Interviewer: The target is a Burkholderiaceae protein containing a DNA-directed RNA polymerase subunit alpha C-terminal domain: MRIVIETTGELADLARARNAIDAMLAPRAVRVESPESIKARGVSTLALSPRTFNLLAQSEVLSVADLCRRTRADLLRIPNFGRGALNEVTAALAARGLCLASGTGGRDE

The starting binder is an antibody Fv: VH: QVQLVETGGGLVQPGGSLRLSCEASEIILSTYIMTWVRQAPGKGLEWVSLIRRREPPDLSDSLKGRFTVSRDNSKNTMNLEMNSLRAGDTAVYYCARFRVFIGLINDVWGQGTTVTVSS VL: AIQLTQSPSSLSASVGDRVTITCQATHDLDEDLNWYQQKPGKAPKLLIYDASNLQTGVPSRFSGSGFGTTFTFTISSLQPEDIATYFCHQFYDNREIFGPGTKVEIK

A model of the two together, with the target as the first chain:
């Protein structure tokens, strides 16, 4: 989501800009959501760049639940998925009280 | 221009079986996630299955155990195996390409194949 | 289980009229609500994805909006070729869910 706010710098304009931002944030701030409800949503509902979203979707990580079942190592095996994309995912999950799976990613090691 | 063509529909008795196929032009189906959707006469759209590339497919809970999906990469097709058919399975069956770059949506649809389950 | 509802179930309007259809979800979808058009005897066609984005080649008279559980779809000036059933759609719990549809006819 991109927000463009144009003001004259007057106090009333600045208050209007703040109110617009507060209105955009308020629905998310007042929503009571269970981890299960969030996990059921598509990964498109996370605050991810189009590039990171596309990398996840290409690896069939479609829901937030799919993402939560992956380890850091699993994600880093995705072609072109680097530390920047990993940081985006980690931050987006943490914003919802979630995290990636821990462990070895299913190898017998 | 991408085209999807469903085949294998027909008239079948309750308890019978049918195998539907979806064939594509101009794309390699194994590189895409695909969907089966059905529509009973005069009714809305009902999702049947999401057919993944490498992960196990997702099927509608009410259809698990009777319907299965598969791909045949040598023929560039995907299939819907329907068993223990009931009158409620009468519908037009569409295959569709599931896209992920512009959202989680179906961007290309076939024209459908009709399955009629009648005693 | 998640459900989508649509209102109205059908409508009849004149060419040039503004038409509005509402989709309600039982679960919060953020912006993950899409709209499909199905003309009689044809396969569905994607019009709008993620609440408000027009698919390539879709006329600008079609628009969508909404967030959370309530979404609207609008045809600003109804044309004869817009006779169809319109479905809202979402991806949730690793499945695709469709609304029951709204049938649009010309008076």
């Amino acid at each position: 989501m991109r927000i463009v706010i144009e003001t004259t710098g007057e106090l009333a304009d600045l208050a209007r800009a703040r109110n617009a931002i507060d209105a955009m944030l308020a629905p998310r701030a007042v929503r009571v959501e269970s981890p299960e409800s969030i996990k059921a949503r598509g990964v498109s509902t996370l605050a991810l760049s189009p590039r990171t979203f596309n990398l996840l979707a290409q690896s069939e990580v479609l829901s937030v639940a799919d993402l939560c079942r992956r380890t850091r190592a699993d994600l880093l095996r995705i072609p072109n998925f680097g530390r920047g994309a990993l940081n985006e995912v980690t931050a987006a999950l943490a914003a919802r009280g979630l995290c990636l799976a821990s462990g070895t990613g299913g190898r017998d090691e | 221009q991408v085209q999807l063509v469903e085949t294998g529909g027909g008239l079948v008795q309750p308890g019978g079986s049918l195998r539907l196929s979806c064939e594509a032009s101009e794309i390699i189906l194994s590189t895409y996630i695909m969907t089966w959707v059905r529509q009973a006469p005069g009714k809305g759209l009902e999702w049947v299955s999401l057919i993944r590339r490498r992960e196990p497919p997702d099927l509608s809970d009410s259809l698990k155990g009777r319907f299965t999906v598969s791909r045949d990469n040598s023929k560039n097709t995907m299939n819907l195996e329907m068993n223990s058919l009931r009158a409620g399975d009468t519908a037009v069956y569409y295959c569709a390409r599931f896209r992920v770059f512009i959202g989680l949506i179906n961007d290309v649809w076939g024209q459908g194949t009709t399955v009629t389950v009648s005693s | 289980a998640i459900q989508l509802t649509q209102s109205p179930s059908s409508l009849s309007a004149s060419v040039g009229d503004r038409v509005t259809i509402t989709c309600q979800a039982t679960h919060d979808l953020d912006e993950d609500l899409n709209w499909y058009q199905q003309k009689p005897g044809k396969a569905p066609k994607l019009l709008i994805y993620d609440a408000s984005n027009l698919q390539t080649g879709v006329p600008s008279r079609f628009s969508g909006s909404g967030f959370g559980t309530t979404f609207t779809f609008t045809i600003s000036s109804l044309q004869p070729e817009d006779i169809a059933t319109y479905f809202c759609h979402q991806f949730y719990d690793n499945r695709e869910i469709f609304g029951p549809g709204t049938k649009v006819e010309i008076k």

Where is the site?

Designer: It spans helical residues such as Ala40, Ser44 and Ala57 and loop residues such as Arg41, Glu60 and Leu62. Target residues carry no prefix, while H: and L: mark the antibody's heavy and light chains, each numbered sequentially. All structures and binding changes here are computed, not measured.

Interviewer: What happens with H:Leu104Phe, L:Phe91Tyr and L:Tyr92Gly?

Designer: The starting antibody cannot be placed reliably on the target, so the old residues' partners are unknown. This variant is predicted to bind more weakly. Its placement is also uncertain, leaving no structural explanation.

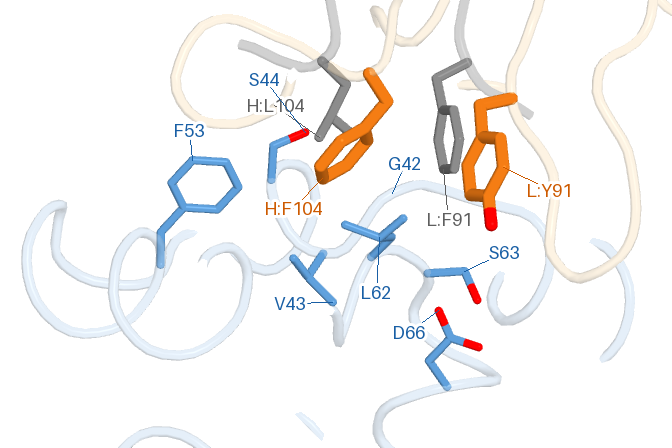
H:Leu104Phe and L:Phe91Tyr near Phe53 and Leu62, with old side chains gray, new ones orange and target residues blue. Throughout, dashed lines are the polar contacts of just the one model drawn; only those that persist from model to model count as bonds in the text.

Interviewer: And H:Arg52Gly, L:Phe91His and L:Tyr92Gln?

Designer: These replace large CDR-H2 and CDR-L3 side chains whose contacts are unknown. The variant scores below the start, again without a trustworthy interface to interpret.

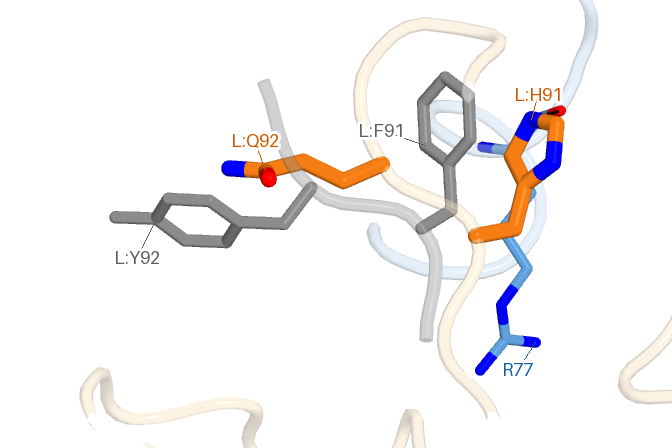
L:Phe91His and L:Tyr92Gln near Arg77, with the old binder overlaid on the new pose.

Interviewer: What about L:Asp28Glu, L:Asp32Glu and L:Asn94Gly?

Designer: Two CDR-L1 acids lengthen and a CDR-L3 amide disappears, all without known partners. The combination is predicted to be deleterious, for reasons the uncertain structure cannot supply. The start remains the incumbent, the best design so far.

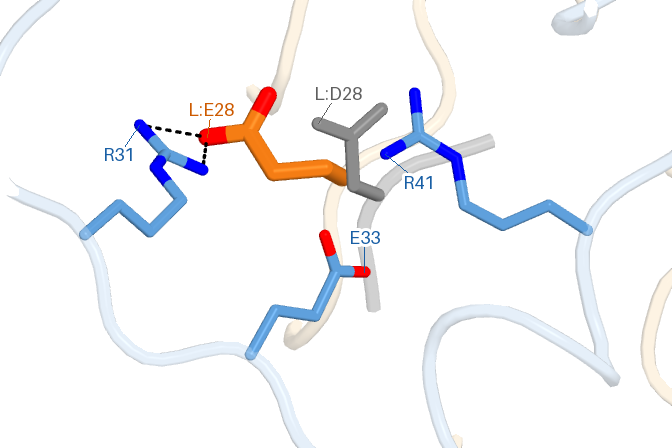
L:Asp28Glu beside Arg31, Glu33 and Arg41.

Interviewer: How do H:Phe101Tyr, H:Leu104Asn and L:Asp28Glu fare?

Designer: Two CDR-H3 positions become more polar and the CDR-L1 acid lengthens, their earlier contacts again unknown. This variant is predicted to bind more tightly and becomes the incumbent. A defined interface appears: H:Tyr101 rests against Asn54 and Ala57, L:Glu28 grazes Arg41, and H:Asn104 has no consistent partner. The tyrosine's packing may help, but no edit is isolated.

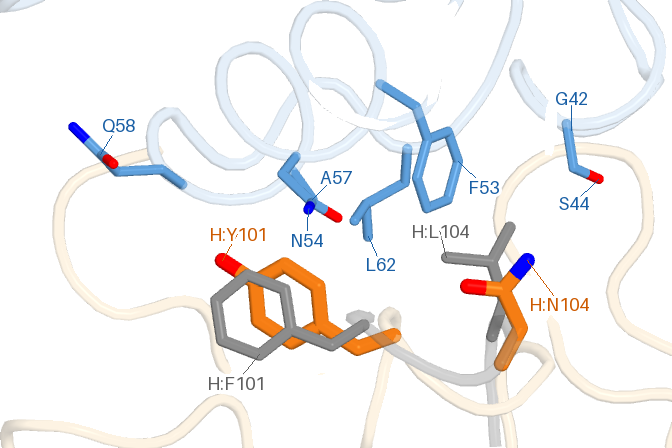
H:Phe101Tyr and H:Leu104Asn with Asn54, Ala57 and Leu62.

Interviewer: From there, what do H:Leu50Ile, L:Glu28Val and L:Asp30Asn do?

Designer: H:Leu50 brushes Leu62, L:Glu28 brushes Arg41, and L:Asp30 forms a salt bridge with Arg41. The variant is expected to be a much weaker binder, and its placement becomes uncertain. Removing both negative charges beside that arginine is a plausible cause.

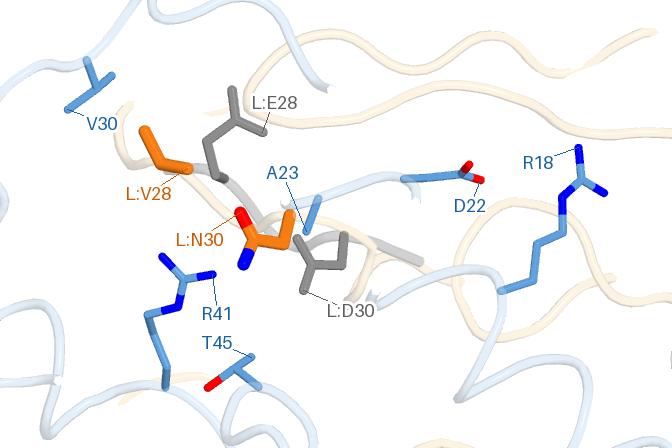
L:Asp30Asn and L:Glu28Val with Asp22, Arg41 and Thr45.

Interviewer: What about H:Phe98Gly, H:Val100Met and L:Asp93Ile?

Designer: In CDR-H3, H:Phe98 just reaches Leu62, while H:Val100 nestles against Phe53, Ala57 and Leu62. L:Asp93 touches Ala40, and their backbones hydrogen-bond. These edits are predicted to diminish binding greatly, and no dependable interface remains. Glycine may loosen the loop, or methionine may fit the hydrophobic patch poorly.

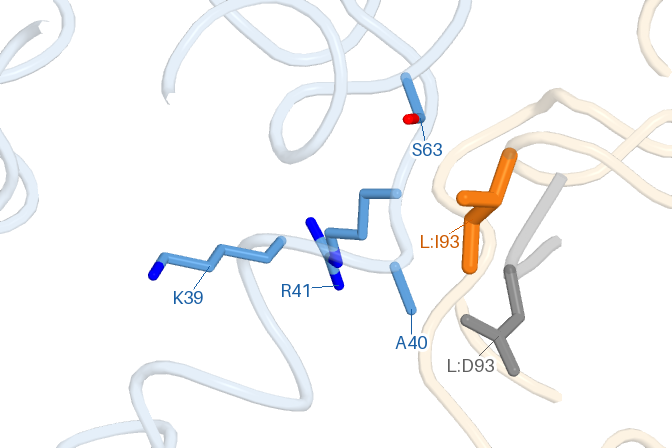
L:Asp93Ile near Ala40 and Arg41, with the variant overlaid on the earlier design's pose.

Interviewer: And H:Arg53Ile, L:Phe91Tyr and L:Asp93Glu?

Designer: H:Arg53 in CDR-H2 hydrogen-bonds to the Gln58 backbone and holds Glu60 through packing, a backbone hydrogen bond and a salt bridge. L:Phe91 leans on Leu62, and L:Asp93 meets Ala40. The variant scores far below the incumbent and cannot be placed reliably. Isoleucine cannot pair with Glu60's charge, which probably contributes.

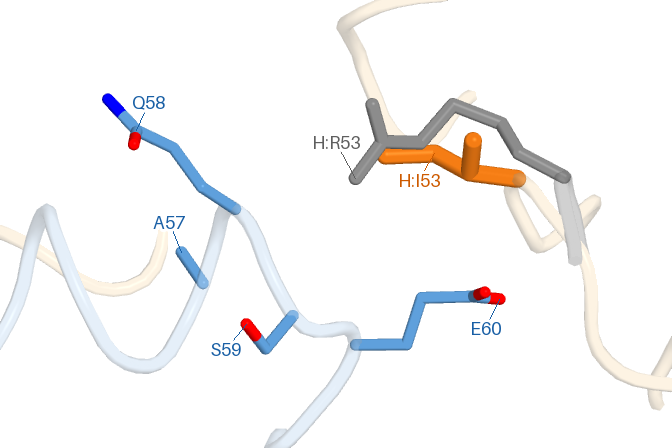
H:Arg53Ile beside Gln58 and Glu60.

Interviewer: What comes of L:Asp30Glu, L:Phe91Tyr and L:Tyr92Asp?

Designer: L:Asp30 pairs with Arg41 and L:Phe91 touches Leu62, while L:Tyr92 hydrogen-bonds to Ser37 and lies across Ala40 and Arg41. The variant is predicted to bind far more weakly. Its contacts are unresolved, but a short aspartate seems unlikely to replace tyrosine's broad surface and reach.

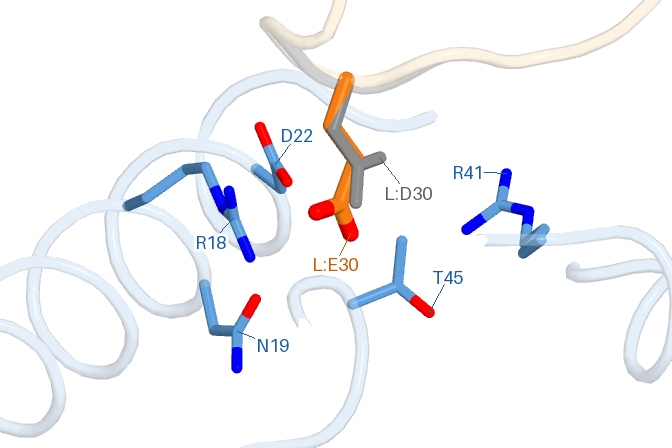
L:Asp30Glu near Arg41 and Thr45, with the variant overlaid on the earlier design's pose.

Interviewer: How about H:Arg53Gly, H:Phe98Trp and L:Glu28Tyr?

Designer: H:Arg53 engages Gln58 and Glu60, while the other two lightly touch Leu62 and Arg41, respectively. This set is predicted to be strongly deleterious, with no clear binding arrangement. Losing the arginine may matter again, though either larger aromatic could also interfere.

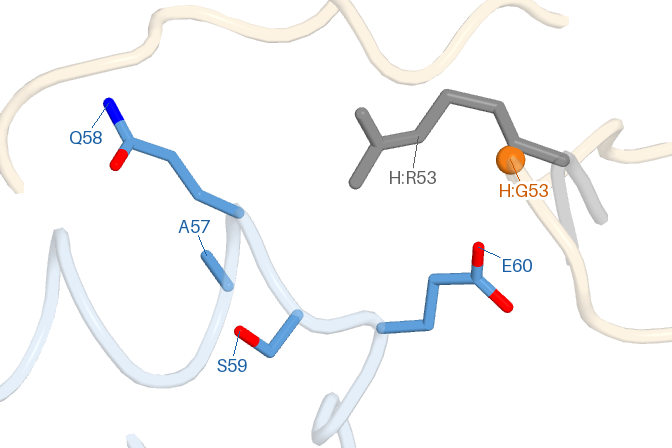
H:Arg53Gly beside Gln58, Ser59 and Glu60.

Interviewer: And H:Arg52Lys, L:Phe91Trp and L:Asn94Asp?

Designer: H:Arg52 hydrogen-bonds to the Glu60 backbone, forms a salt bridge with Asp66 and shares Leu62 with L:Phe91. L:Asn94 hydrogen-bonds to Ser63 and Asp66. The variant is expected to be a far weaker binder. Its geometry is uncertain, but aspartate would lose asparagine's hydrogen-bond donor and could repel Asp66. Similar-looking residues need not be interchangeable.

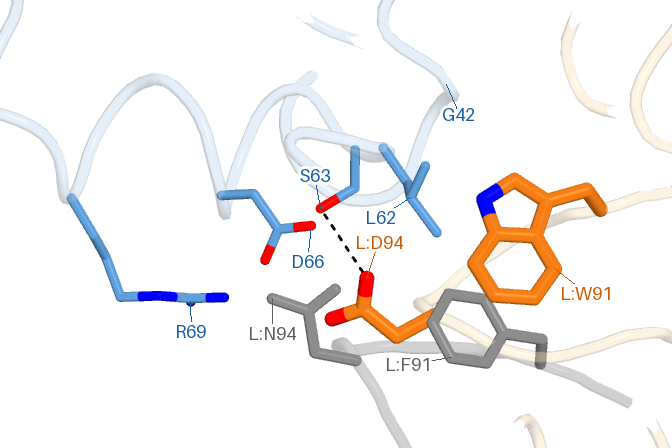
L:Asn94Asp and L:Phe91Trp with Leu62, Ser63 and Asp66.

Interviewer: What do L:Glu28Asp, L:Phe91Tyr and L:Asn94Leu give?

Designer: L:Glu28 skims Arg41, L:Phe91 meets Leu62, and L:Asn94 bonds to Ser63 and Asp66. The variant scores far below the incumbent and lacks a settled position. Leucine cannot make those side-chain hydrogen bonds, a likely cost. Every variant with L:Phe91Tyr so far loses, though always alongside other edits.

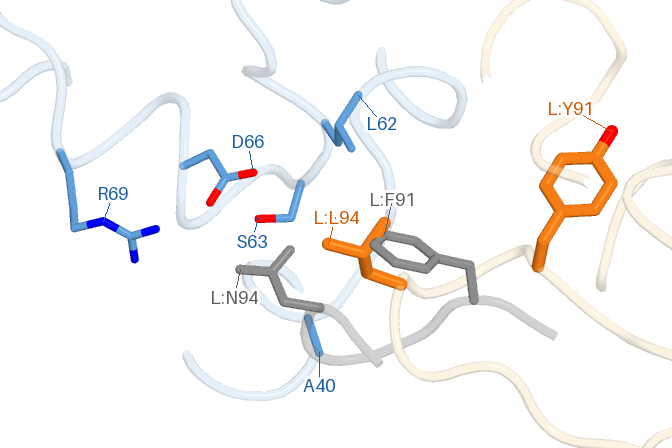
L:Asn94Leu and L:Phe91Tyr with Leu62, Ser63 and Asp66.

Interviewer: What about H:Val100Pro, H:Gly103Asn and L:Glu31His?

Designer: H:Val100 contacts Phe53, Ala57 and Leu62, while the others have no lasting partners. These edits are predicted to boost binding greatly, and all pass into the new incumbent. H:Pro100 keeps Ala57 and Leu62, H:Asn103 hydrogen-bonds to Ser44, and L:His31 touches and hydrogen-bonds to Asp22. Elsewhere, H:Ile33 reaches Glu60 and the H:Tyr101 backbone bonds to Arg16. Adding proline and replacing glycine may stiffen CDR-H3, and histidine probably suits acidic Asp22 better than glutamate does. The credit cannot be divided.

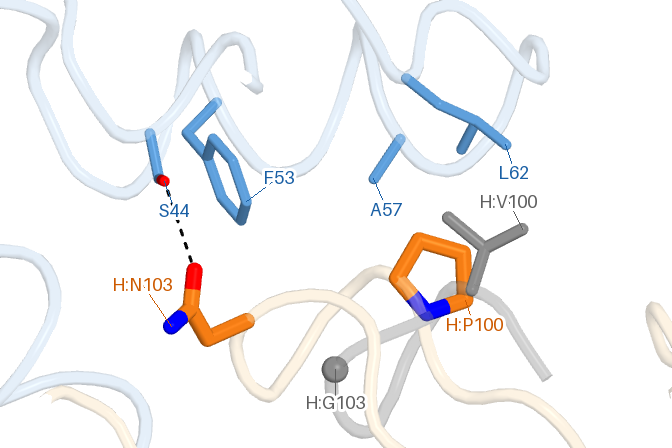
H:Val100Pro and H:Gly103Asn with Ser44, Phe53, Ala57 and Leu62.

Interviewer: How do L:Glu28Asp, L:Asn53Lys and L:Phe91Leu fare?

Designer: L:Glu28 grazes Glu33 and Arg41, L:Asn53 in CDR-L2 grazes Ala15 and Arg18, and L:Phe91 rests on Leu62. The variant is predicted to bind much more weakly. L:Asp28 gains a salt bridge with Arg31 but sits near negative Glu33, L:Lys53 finds no regular partner, and L:Leu91 keeps Leu62. The antibody shifts, costing H:Arg52 its Glu60 backbone bond and Leu62 packing, which may outweigh the gains.

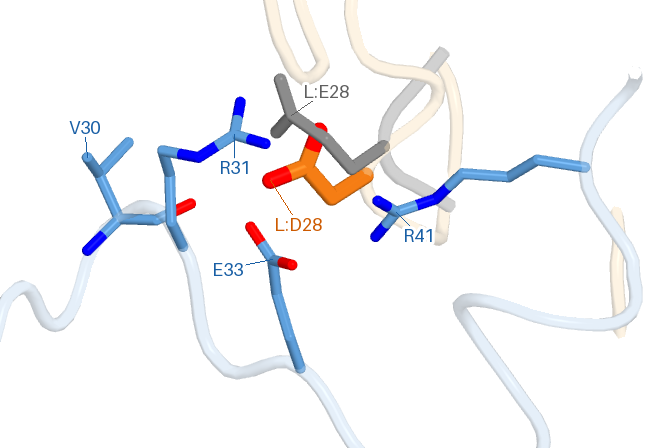
L:Glu28Asp among Arg31, Glu33 and Arg41.

Interviewer: And H:Arg52His, H:Arg54Tyr and L:Tyr92Phe?

Designer: H:Arg52 engages Glu60, Leu62 and Asp66, the H:Arg54 backbone bonds to Glu60, and L:Tyr92 bonds to Ser37 while covering Ala40 and Arg41. The combination is predicted to diminish binding. Both new heavy-chain residues contact Glu60, but histidine loses Leu62 and the Asp66 salt bridge. L:Phe92 keeps its packing but lacks the hydroxyl for Ser37. Either position could explain the decline.

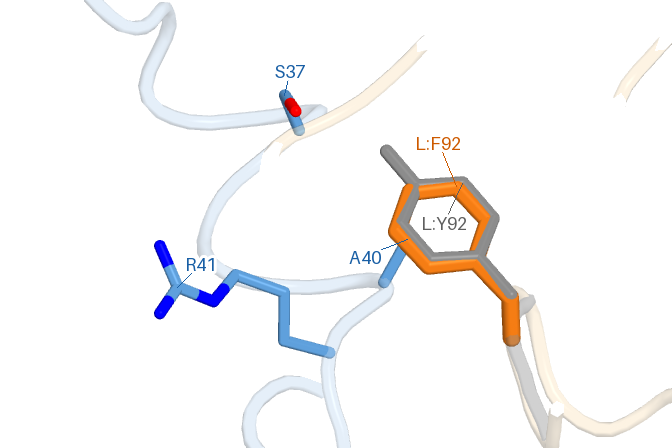
L:Tyr92Phe beside Ser37, Ala40 and Arg41.

Interviewer: What happens with H:Pro100Ile, H:Tyr101Glu and L:Leu29His?

Designer: H:Pro100 sits against Ala57 and Leu62. H:Tyr101 touches Ala12 and Asn54 and bonds to Asp13 and Arg16, while L:Leu29 skims Thr45. The variant scores below the incumbent. Isoleucine keeps proline's partners and L:His29 gains Arg41 and Gly42, but H:Glu101 retains only the backbone bond to Arg16. Losing the aromatic side chain is a likely cost, perhaps along with proline's rigidity.

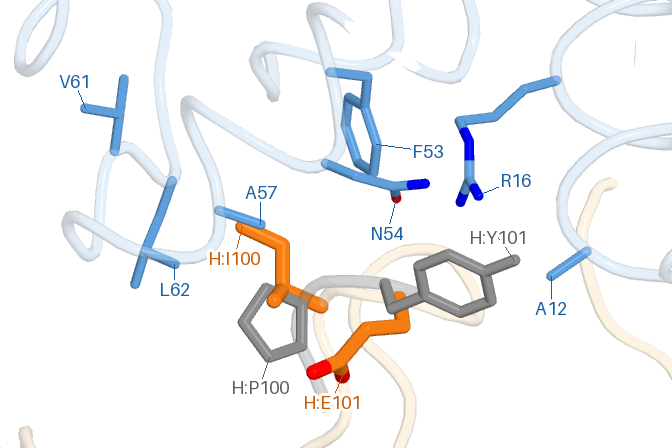
H:Tyr101Glu and H:Pro100Ile with Ala12, Arg16, Asn54 and Ala57.

Interviewer: How about H:Arg53Tyr, H:Asn104Leu and L:Tyr92Val?

Designer: H:Arg53 holds Gln58 and Glu60, H:Asn104 brushes Leu62, and L:Tyr92 spans Ser37, Ala40 and Arg41. This is expected to be a weaker binder. H:Tyr53 preserves the hydrogen bonds but not the salt bridge, L:Val92 keeps only Ala40, and H:Arg52 loses its Asp66 pairing. H:Leu104 gains packing against Gly42, Ser44, Phe53 and Leu62, apparently too little to compensate.

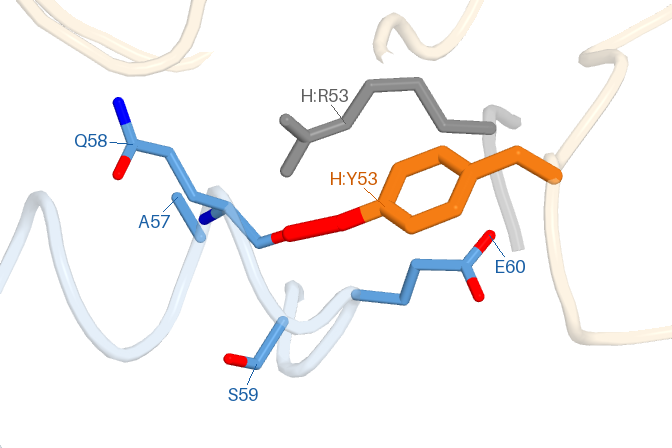
H:Arg53Tyr beside Gln58 and Glu60.

Interviewer: And H:Arg99Asn, H:Ile102Leu and L:Glu28Asp?

Designer: In CDR-H3, H:Arg99 has no stable partner and H:Ile102 just reaches Arg16, while L:Glu28 grazes Glu33 and Arg41. The edits are predicted to be beneficial, making this the incumbent. H:Asn99 stays unengaged, H:Leu102 settles against Ala12, and L:Asp28 gains packing, a backbone hydrogen bond and a salt bridge with Arg41, despite nearby Glu33. H:Asn104 and L:Asp32 also gain bonds to the target backbone. These contacts may help together, but L:Glu28Asp also appears in losing variants, so it is no general remedy.

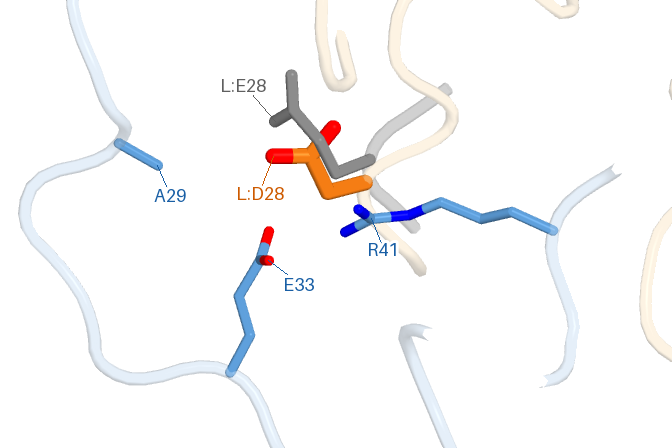
L:Glu28Asp with Ala29, Glu33 and Arg41.

Interviewer: Which design comes out best overall?

Designer: That incumbent, which is predicted to bind far more tightly than the start: VH: QVQLVETGGGLVQPGGSLRLSCEASEIILSTYIMTWVRQAPGKGLEWVSLIRRREPPDLSDSLKGRFTVSRDNSKNTMNLEMNSLRAGDTAVYYCARFNPYLNNINDVWGQGTTVTVSS VL: AIQLTQSPSSLSASVGDRVTITCQATHDLDHDLNWYQQKPGKAPKLLIYDASNLQTGVPSRFSGSGFGTTFTFTISSLQPEDIATYFCHQFYDNREIFGPGTKVEIK

It carries H:Arg99Asn, H:Val100Pro, H:Phe101Tyr, H:Ile102Leu, H:Gly103Asn, H:Leu104Asn and L:Glu31His, with L:Asp28 restored.

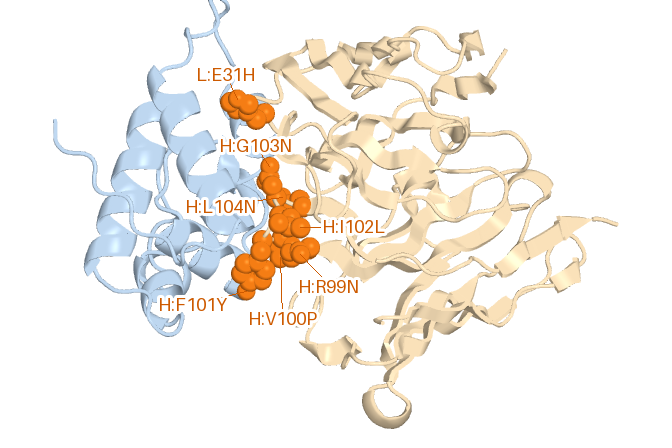
The final complex, with the target pale blue, the binder pale orange and side chains that differ from the start as orange spheres.

Interviewer: What does this target want from a binder?

Designer: The edits come in groups, so preferences at single positions are inferences. The predictions favor H:Arg52 and H:Arg53 facing acidic Asp66 and Glu60, with the neutral amide of L:Asn94 bonding to Ser63 and Asp66. They favor hydrophobic packing around Leu62 from H:Ile33, H:Phe98, H:Pro100 and L:Phe91, and aromatic H:Tyr101 along Asn54 and Ala57. L:Tyr92 supplies both a ring for Ala40 and Arg41 and a hydroxyl for Ser37. CDR-L1 acids suit Arg41, and polar H:Asn103 suits Ser44.

The predictions argue against removing those arginines, replacing L:Phe91 or L:Asn94, trimming either tyrosine, or neutralizing the acids near Arg41. Extra contacts elsewhere do not appear to repay the loss of these central ones.